Client: The target is a YbaB/EbfC DNA-binding family protein: MYGNSPIGDESTAEELTPQQRQNLREGLSRVASRTRELLPGEFVVGSEIVPSTSGPRATVAVQPPVGRVVSADYSPEGDVDISPEERDDIATGLAASAALQVKDAMSDDDEPTAK

The starting minibinder is: LSPREVYLILRRLLLSMVRRKARSPKLRRKALAVLREFEAEGRRILAAAEAAGYSPAAVERAKARLRRIYMDSFIRMIRIFKRQ

Co-folded model of the target and the binder:
């Protein structure tokens, strides 16, 4: 059929192109890997990218062996590259929060049954 | 840990980041503004837990909220320092 272009996949200025999304995913994977290096192996670390009204939201999350998931949300706002310095900073902050969650959870649960 | 102890630990982590990463007066000012917002919201969270009598549910809500605003503040600081 001539004359009718299917105009259904228009990207907005706020959305990531496929290459940008892949680059961000790779950066988040490196953040997750660094976070795993800072935590004992019982901590499970993952990442994902979700769309939002403000543009894509990148999330790195840690499931500790006890307690709730701890996450960091990052909106790249046009710059999808996560620098090595930025990776280390995000991982450090996330790991500290996750470790605090475990320390707190164990303090609350283990104290009454320690003996 | 009490909510106050969690707050103080998280505040110290944010302050340490400012001291290590804010290389100029402009960056320091921006990062300290984030820290002050964290402190203000943190104090409101602690006050709400106190008003609820530190019930177990209020304590857990406070700690969860403190960890959330910490991560949000931490990310905001990282973005400030990325611009250098």
């Amino acid at each position: 059929m001539y004359g009718n272009s299917p105009i259904g996949d228009e990207s907005t200025a706020e959305e990531l192109t496929p290459q940008q999304r892949q680059n961000l995913r790779e950066g988040l994977s490196r953040v997750a890997s660094r976070t795993r290096e800072l935590l004992p192996g019982e901590f499970v670390v993952g990442s994902e990218i979700v769309p939002s009204t403000s543009g894509p939201r990148a999330t790195v999350a840690v499931q500790p062996p006890v307690g709730r998931v701890v996450s960091a949300d990052y909106s790249p706002e046009g710059d999808v590259d996560i620098s090595p310095e930025e990776r280390d900073d995000i991982a450090t902050g996330l790991a500290a929060s996750a470790a605090l969650q475990v320390k707190d959870a164990m303090s609350d649960d283990d104290e009454p049954t320690a003996k | 840990l009490s909510p106050r102890e969690v707050y103080l630990i998280l505040r110290r982590l944010l302050l340490s980041m400012v001291r290590r990463k804010a290389r100029s007066p402009k960056l320091r000012r921006k990062a300290l503004a984030v820290l002050r917002e964290f402190e203000a919201e943190g104090r409101r969270i602690l006050a709400a837990a106190e008003a609820a009598g530190y019930s177990p549910a209020a304590v857990e809500r406070a700690k969860a909220r403190l960890r959330r605003i910490y991560m949000d503040s931490f990310i905001r600081m990282i973005r400030i320092f990325k611009r250098q």

Where do they meet?

Consultant: Mostly along a target helix whose uncharged middle, including Ile90, Gly93, Leu94 and Ser97, lies between acidic residues: Glu85, Glu86 and Asp89 at one end, Asp104 and Asp108 at the other. A neighbouring strand and loop complete the site. The binder covers it with its third helix, helped by its first. However plausible they look, these structures and binding effects are predictions, not measurements.

Client: Taking the best design so far as the parent each time, what does the binder replacement Lys82Met do?

Consultant: Lys82, at the end of the third helix, forms salt bridges with target Asp79 and Glu86 and a hydrogen bond to the Asp81 backbone. The replacement is predicted to destabilize the complex greatly. The mutant has no reliable docked position, but a nonpolar side chain probably suits this acidic patch poorly.

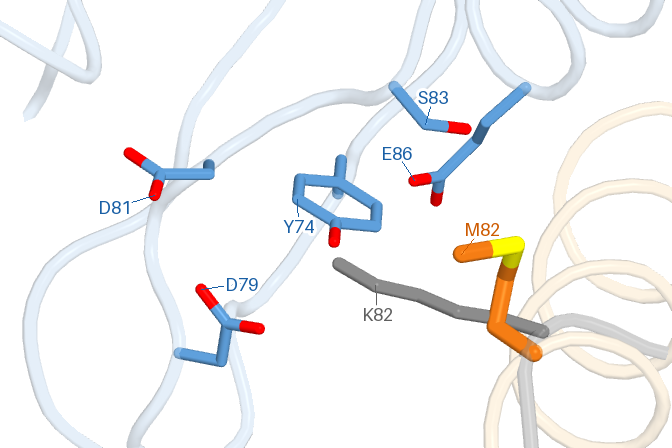
Lys82Met near target Asp79, Asp81 and Glu86, with the old side chain gray, the new one orange and target residues blue. These views use one predicted model apiece and draw its polar contacts as dashes; some don't hold up in repeat predictions, and the text doesn't count them.

Client: What about Glu60Leu with Phe74Gln?

Consultant: Both sit on the third helix, Glu60 near the like charges of target Asp104 and Asp108, and Phe74 against Asp89 and Gly93. Together they are predicted to destabilize the complex. The new contacts are uncertain; any relief from repulsion seems to be outweighed.

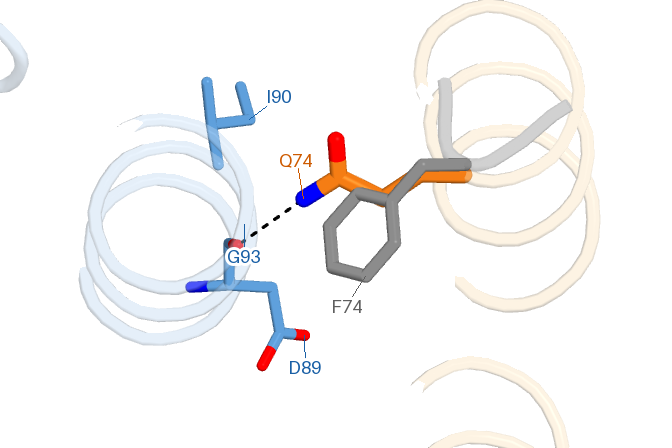
Phe74Gln beside target Asp89, Ile90 and Gly93.

Client: And Glu60Ser with Phe74Gln?

Consultant: The same acid and ring are replaced, and destabilization is again predicted, with no dependable placement. Suspicion falls on the shared glutamine, but both mutants also lose Glu60, so the cause stays open.

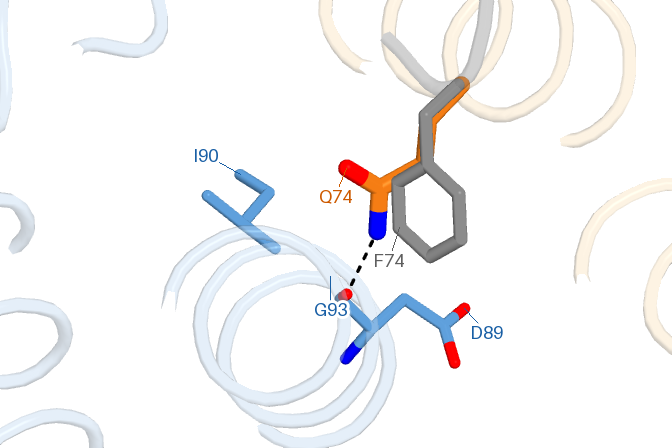
Phe74Gln in the Glu60Ser mutant, with target Asp89, Ile90 and Gly93.

Client: How do Ile78Trp and Lys82Asn fare together?

Consultant: Ile78 rests on target Glu86, Asp89 and Ile90, one turn from Lys82 and its salt bridges. This pair is predicted to destabilize the complex severely. The binding geometry is unresolved, though tryptophan may be too bulky, and asparagine lacks lysine's reach and charge.

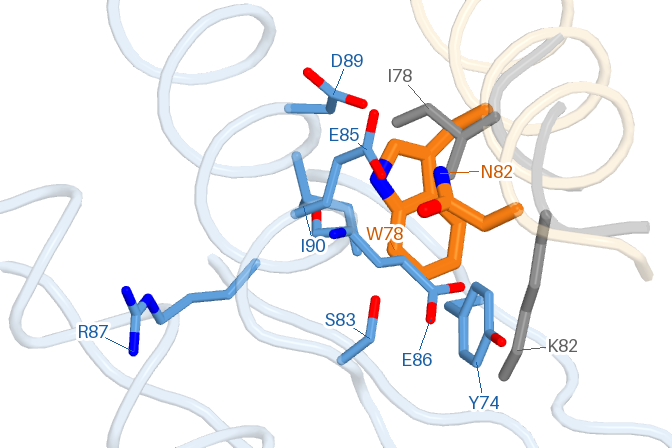
Ile78Trp and Lys82Asn laid onto the parent's pose, near target Glu86, Asp89 and Ile90.

Client: What happens with Arg67Gln?

Consultant: Arg67, midway along the third helix, lies against target Gln101 and hydrogen-bonds to it. The prediction is a large stabilization of the complex, and this mutant becomes the parent. Gln67 bonds to both the side chain and backbone of target Ser97. A shorter, neutral amide, able to donate and accept hydrogen bonds, probably fits this uncharged stretch better.

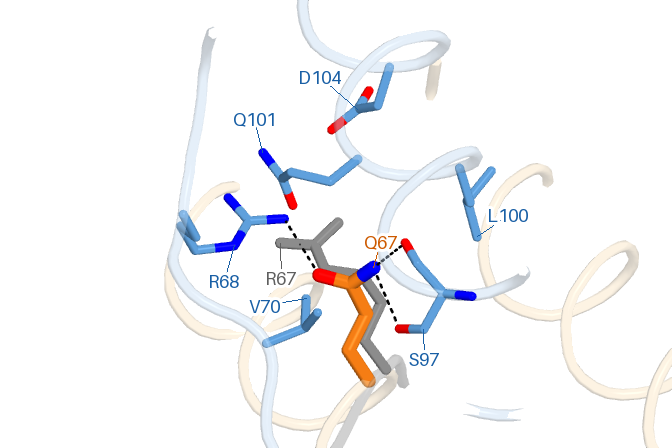
Arg67Gln among target Val70, Ser97 and Gln101.

Client: And Tyr70Leu, one turn along?

Consultant: Binder Tyr70 covers target Gly93 and Ser97 and hydrogen-bonds to the Gly93 backbone. Leucine is predicted to destabilize the complex strongly. It only grazes Ser97, and new contacts from binder Glu60 and Gln67 do not compensate. Glycine leaves the target backbone exposed, which likely favors a broad ring with a hydroxyl.

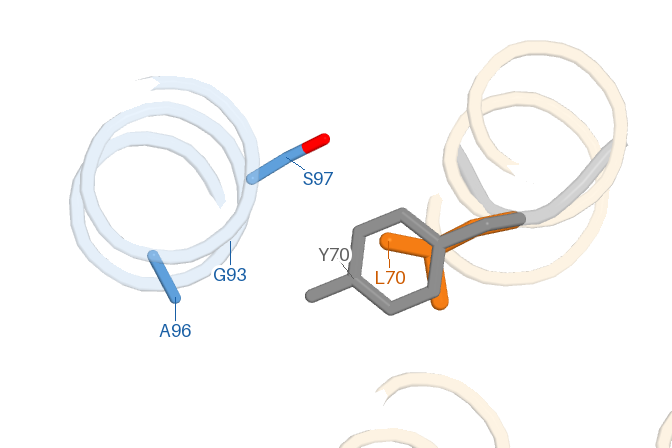
Tyr70Leu facing target Gly93, Ala96 and Ser97.

Client: What does Met71His do?

Consultant: Binder Met71 nestles between the target's strand and helix, touching Ala72, Gly93 and Leu94. The complex is predicted to be destabilized. Histidine meets target Ser71, Ala72 and Leu94 and hydrogen-bonds to Ser97, but a rigid polar ring may fill this largely nonpolar groove less well than flexible methionine.

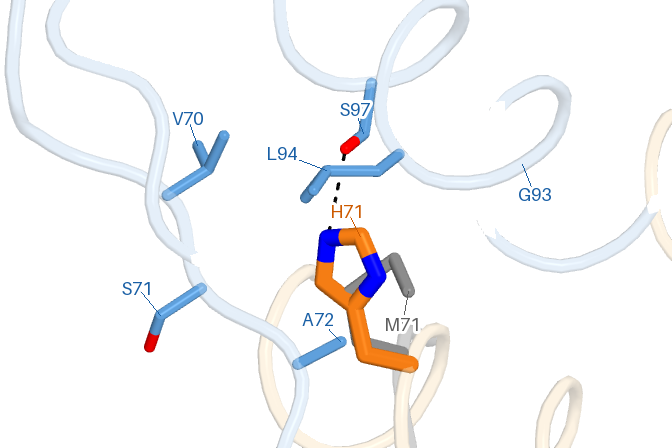
Met71His among target Ser71, Ala72, Leu94 and Ser97.

Client: What about Lys21Gln with Arg79Gln?

Consultant: Lys21, on the first helix, pairs with target Glu85 and Asp89. Binder Arg79 pairs with target Glu77 and bonds to the Ser75 backbone. A large destabilization is predicted. Both glutamines make only faint contact, while binder Met17 leaves Asp89 and Tyr70 loses its hydrogen bond. Lost charge pairing is the likely cause, though the two shares cannot be separated.

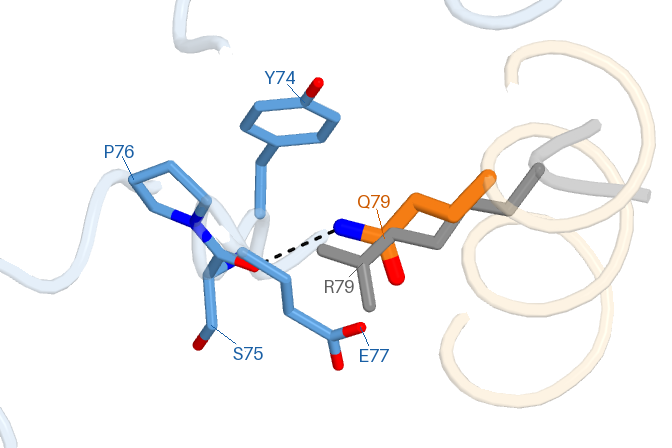
Arg79Gln beside target Tyr74, Ser75 and Glu77.

Client: And Leu10Tyr with Phe74His?

Consultant: Leu10, on the first helix, touches target Leu100, while Phe74 lies over Asp89 and Gly93. These replacements are predicted to stabilize the complex, and both carry forward. Tyr10 keeps the Leu100 contact and hydrogen-bonds to target Ser97 and Gln101. His74 stays on Gly93 and bonds to the Asp89 backbone. Binder Gln67 trades its Ser97 bonds for contact with target Val70. Adding hydrogen bonds while retaining packing may explain the gain, but neither replacement can be credited alone.

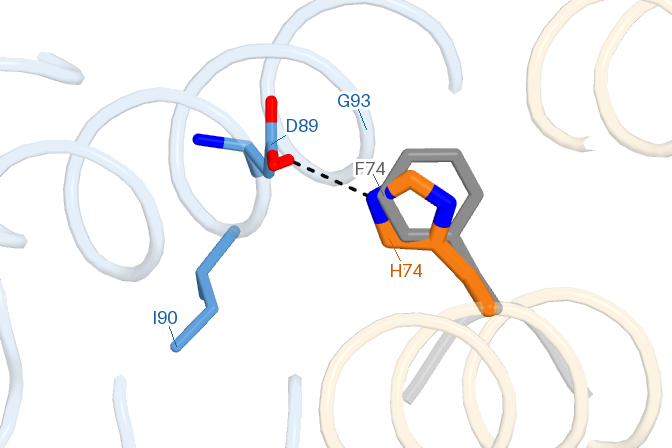
Phe74His next to target Asp89, Ile90 and Gly93.

Client: How about Leu1Arg with Lys82Asn?

Consultant: Leu1, at the binder's tip, touches target Asp104 and bonds to it through its own backbone; Lys82 pairs with Asp79 and Glu86. The mutant is predicted to destabilize the complex sharply, leaving no trustworthy pose. Both mutants containing Asn82 fare badly, which implicates it without clearing Arg1.

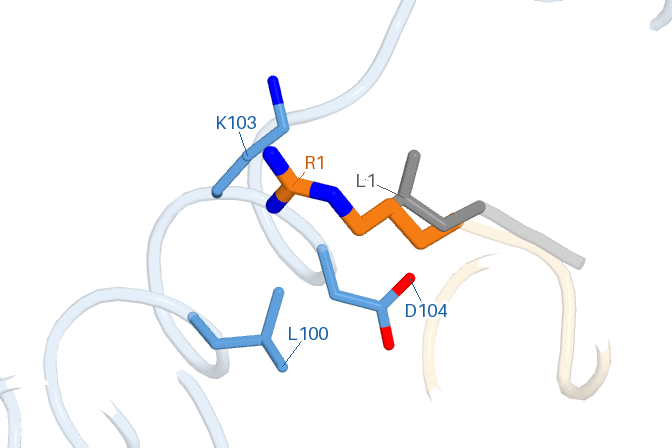
Leu1Arg laid onto the parent's pose, near target Leu100, Lys103 and Asp104.

Client: What does His74Asn do?

Consultant: His74 has that bond to the target's Asp89 backbone and rests on Gly93. Predicted stability is essentially unchanged, and the parent keeps histidine. Asparagine merely brushes Asp89, Ile90 and Gly93, and binder Met17 loses its Asp89 contact. This suggests that histidine's particular contacts are dispensable.

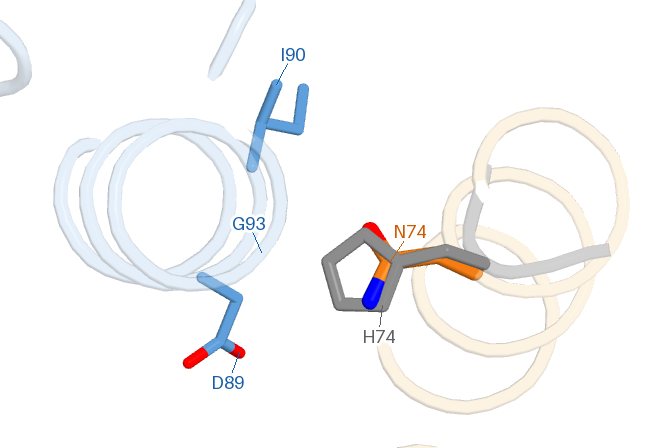
His74Asn opposite target Asp89, Ile90 and Gly93.

Client: And Lys63Arg?

Consultant: Lys63, early in the third helix, lies against target Asp104 in a salt bridge. Arginine is predicted to destabilize the complex. It still touches Asp104 but pairs with Asp108 instead, and binder Tyr10 loses its bond to Gln101. Since the charge is conserved, side-chain shape probably matters here.

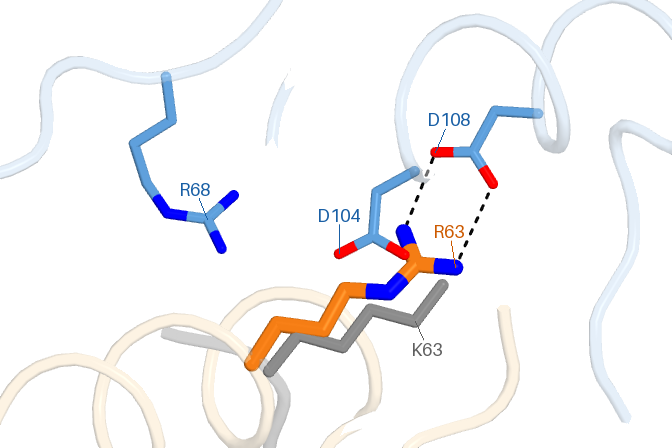
Lys63Arg with target Arg68, Asp104 and Asp108.

Client: What about Met71Phe with Lys82Glu?

Consultant: In this parent, Met71 touches target Ala72 and Leu94, and Lys82 bridges Asp79 and Glu86. Heavy destabilization of the complex is predicted. Phe71 reaches additional target residues, but Glu82 places a negative charge beside Glu86, and binder Tyr10 and Tyr70 lose contacts. Repulsion is a likely contributor, and the ring may also disturb its neighbours.

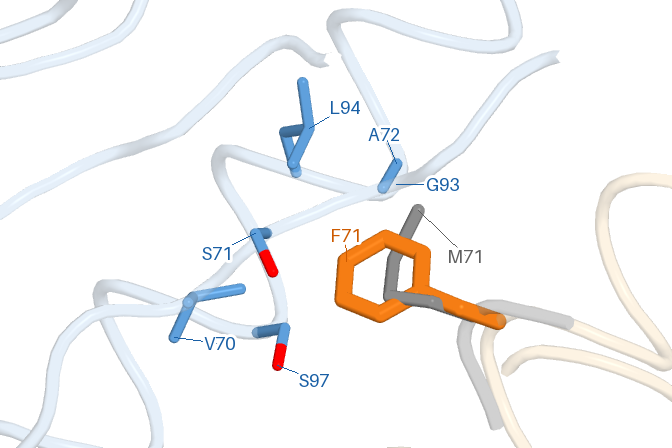
Met71Phe among target Ser71, Ala72, Gly93, Leu94 and Ser97.

Client: And Ile78Arg with Arg79Asn?

Consultant: Ile78 sits on target Glu86, Asp89 and Ile90, whereas Arg79 now only skims target Tyr74 and Ser75. The pair is predicted to destabilize the complex greatly, and the mutant cannot be placed with confidence. With Arg79 so lightly engaged, lost isoleucine packing is the more plausible explanation, though it is not isolated.

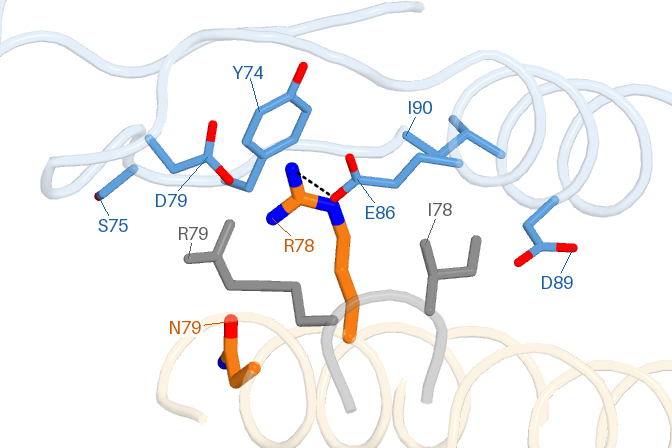
Ile78Arg and Arg79Asn near target Tyr74, Ser75, Glu86 and Ile90.

Client: How do Leu27Ala and Ile75Met fare?

Consultant: Leu27, on the second helix, has no lasting contact with the target; Ile75, on the third, touches target Ile90. This mutant is predicted to stabilize the complex and becomes the parent. Met75 keeps Ile90 and reaches Ala72 and Tyr74 on the target's strand, although binder Tyr10 loses its Gln101 bond. The longer, flexible chain plausibly fills the gap between helix and strand. Ala27 stays off the interface, but could contribute indirectly.

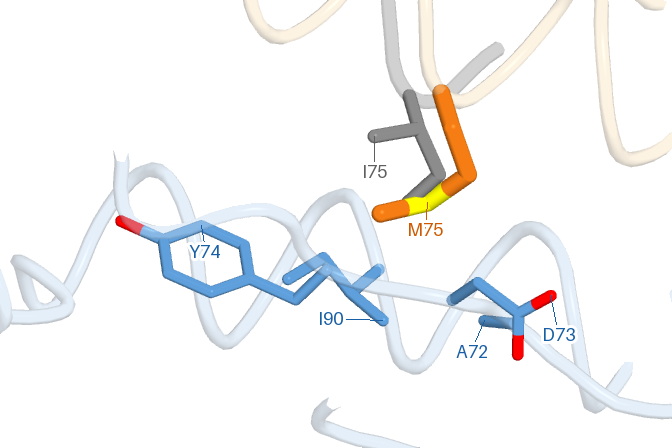
Ile75Met beside target Ala72, Tyr74 and Ile90.

Client: What happens with Gln67Phe?

Consultant: Gln67 now touches target Val70 and hydrogen-bonds to Gln101 and the Val69 backbone. Phenylalanine is predicted to be strongly destabilizing. It lies against target Val70, Ser71 and Ser97, while binder Ala64, Tyr70 and Met71 each lose packing. The ring cannot replace the amide's hydrogen bonds and probably crowds the interface.

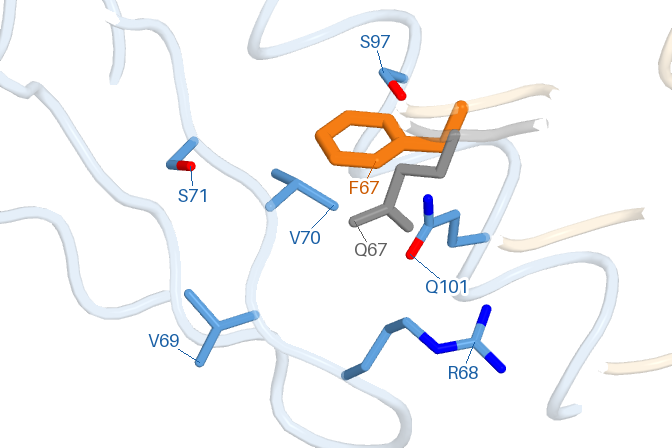
Gln67Phe among target Val69, Val70, Ser97 and Gln101.

Client: And Arg23Lys?

Consultant: Arg23, in a binder loop, forms a salt bridge with target Glu85. The complex is predicted to be about as stable as before, so the parent stays. Lys23 makes no persistent contact, while binder Lys63 gains a bridge to Asp108. Either that compensates, or the peripheral bridge is worth little.

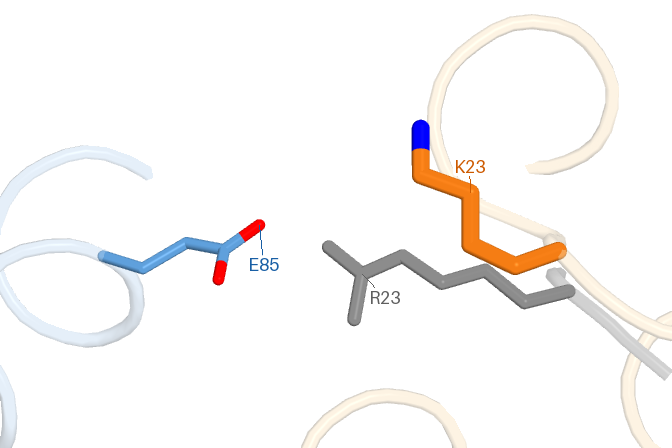
Arg23Lys near target Glu85.

Client: What about Met75Phe with Lys82His?

Consultant: Met75 touches target Ala72, Tyr74 and Ile90. Lys82 bridges target Asp79 and Glu86 and hydrogen-bonds to Tyr74 and the Asp81 backbone. The replacements are predicted to destabilize the complex severely. Phe75 misses Ala72, and His82 retains only packing against Glu86, although binder Tyr10 regains its Gln101 bond. A stiff ring at 75 may fit poorly, but this mutant alone cannot apportion the loss.

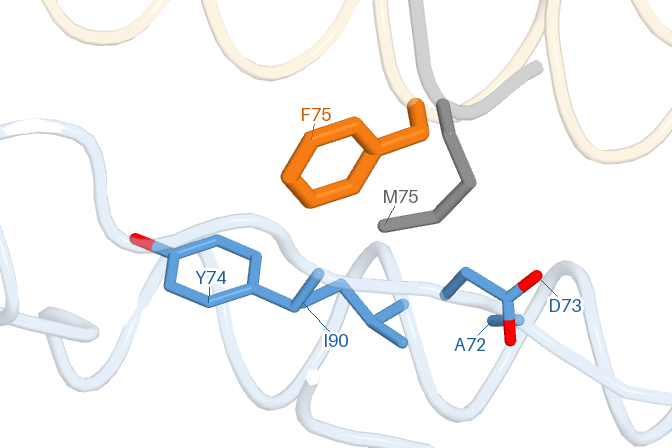
Met75Phe next to target Ala72, Tyr74 and Ile90.

Client: And Arg61Gly with Lys82His?

Consultant: Arg61, on the third helix, makes no regular target contact, and Lys82 holds the network just described. Predicted stability is about the same, and the parent is retained. His82 again only rests on Glu86; binder Tyr10 regains its Gln101 bond and Lys21 loses packing against Glu85. The contacts do not explain this tolerance. Unless Gly61 compensates, histidine seems acceptable at 82, which points toward Phe75 in the previous mutant.

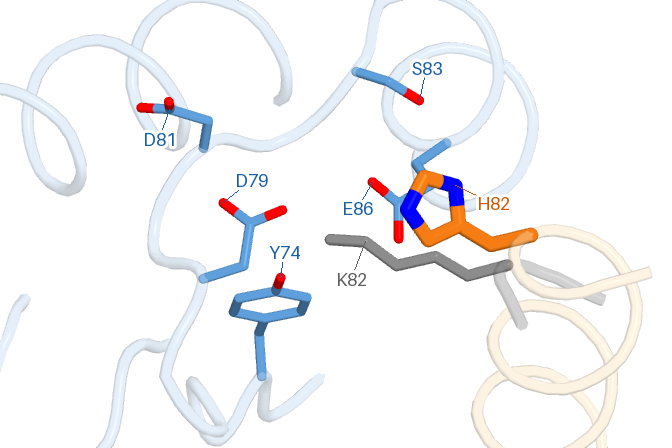
Lys82His among target Tyr74, Asp79, Asp81 and Glu86.

Client: Which design comes out best overall?

Consultant: The one carrying Arg67Gln, Leu10Tyr, Phe74His, Leu27Ala and Ile75Met, which together are predicted to stabilize the complex greatly relative to the start. Its sequence is: LSPREVYLIYRRLLLSMVRRKARSPKARRKALAVLREFEAEGRRILAAAEAAGYSPAAVERAKARLQRIYMDSHMRMIRIFKRQ

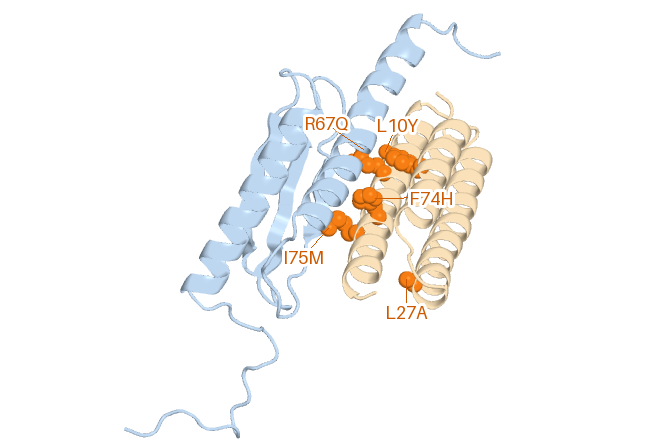
The whole final complex, with the target pale blue, the binder pale orange and side chains that differ from the start as orange spheres.

Client: So what does this target want from a binder?

Consultant: At the centre, the predictions favor side chains that both pack and offer hydrogen bonds. Glutamine at binder position 67 is the clearest case, outperforming arginine and phenylalanine. Tyrosine at 70 suits the flat surface at target Gly93 and Ser97. Tyrosine at 10 looks useful, though its gain comes jointly with histidine at 74, where asparagine does about as well.

Between the target's helix and strand, they favor flexible nonpolar chains, namely methionine at binder positions 71 and 75, with isoleucine at 78 against target Ile90. At the acidic ends, they favor lysine at 21, 63 and 82, although histidine can apparently serve at 82. The evidence for 21, 75 and 78 comes only from paired replacements.

They argue against leucine at 70, arginine at 63, methionine at 82 and rings at 67 or 71. With less certainty, they also disfavor phenylalanine at 75, bulky replacements at 78, and asparagine or glutamate at 82.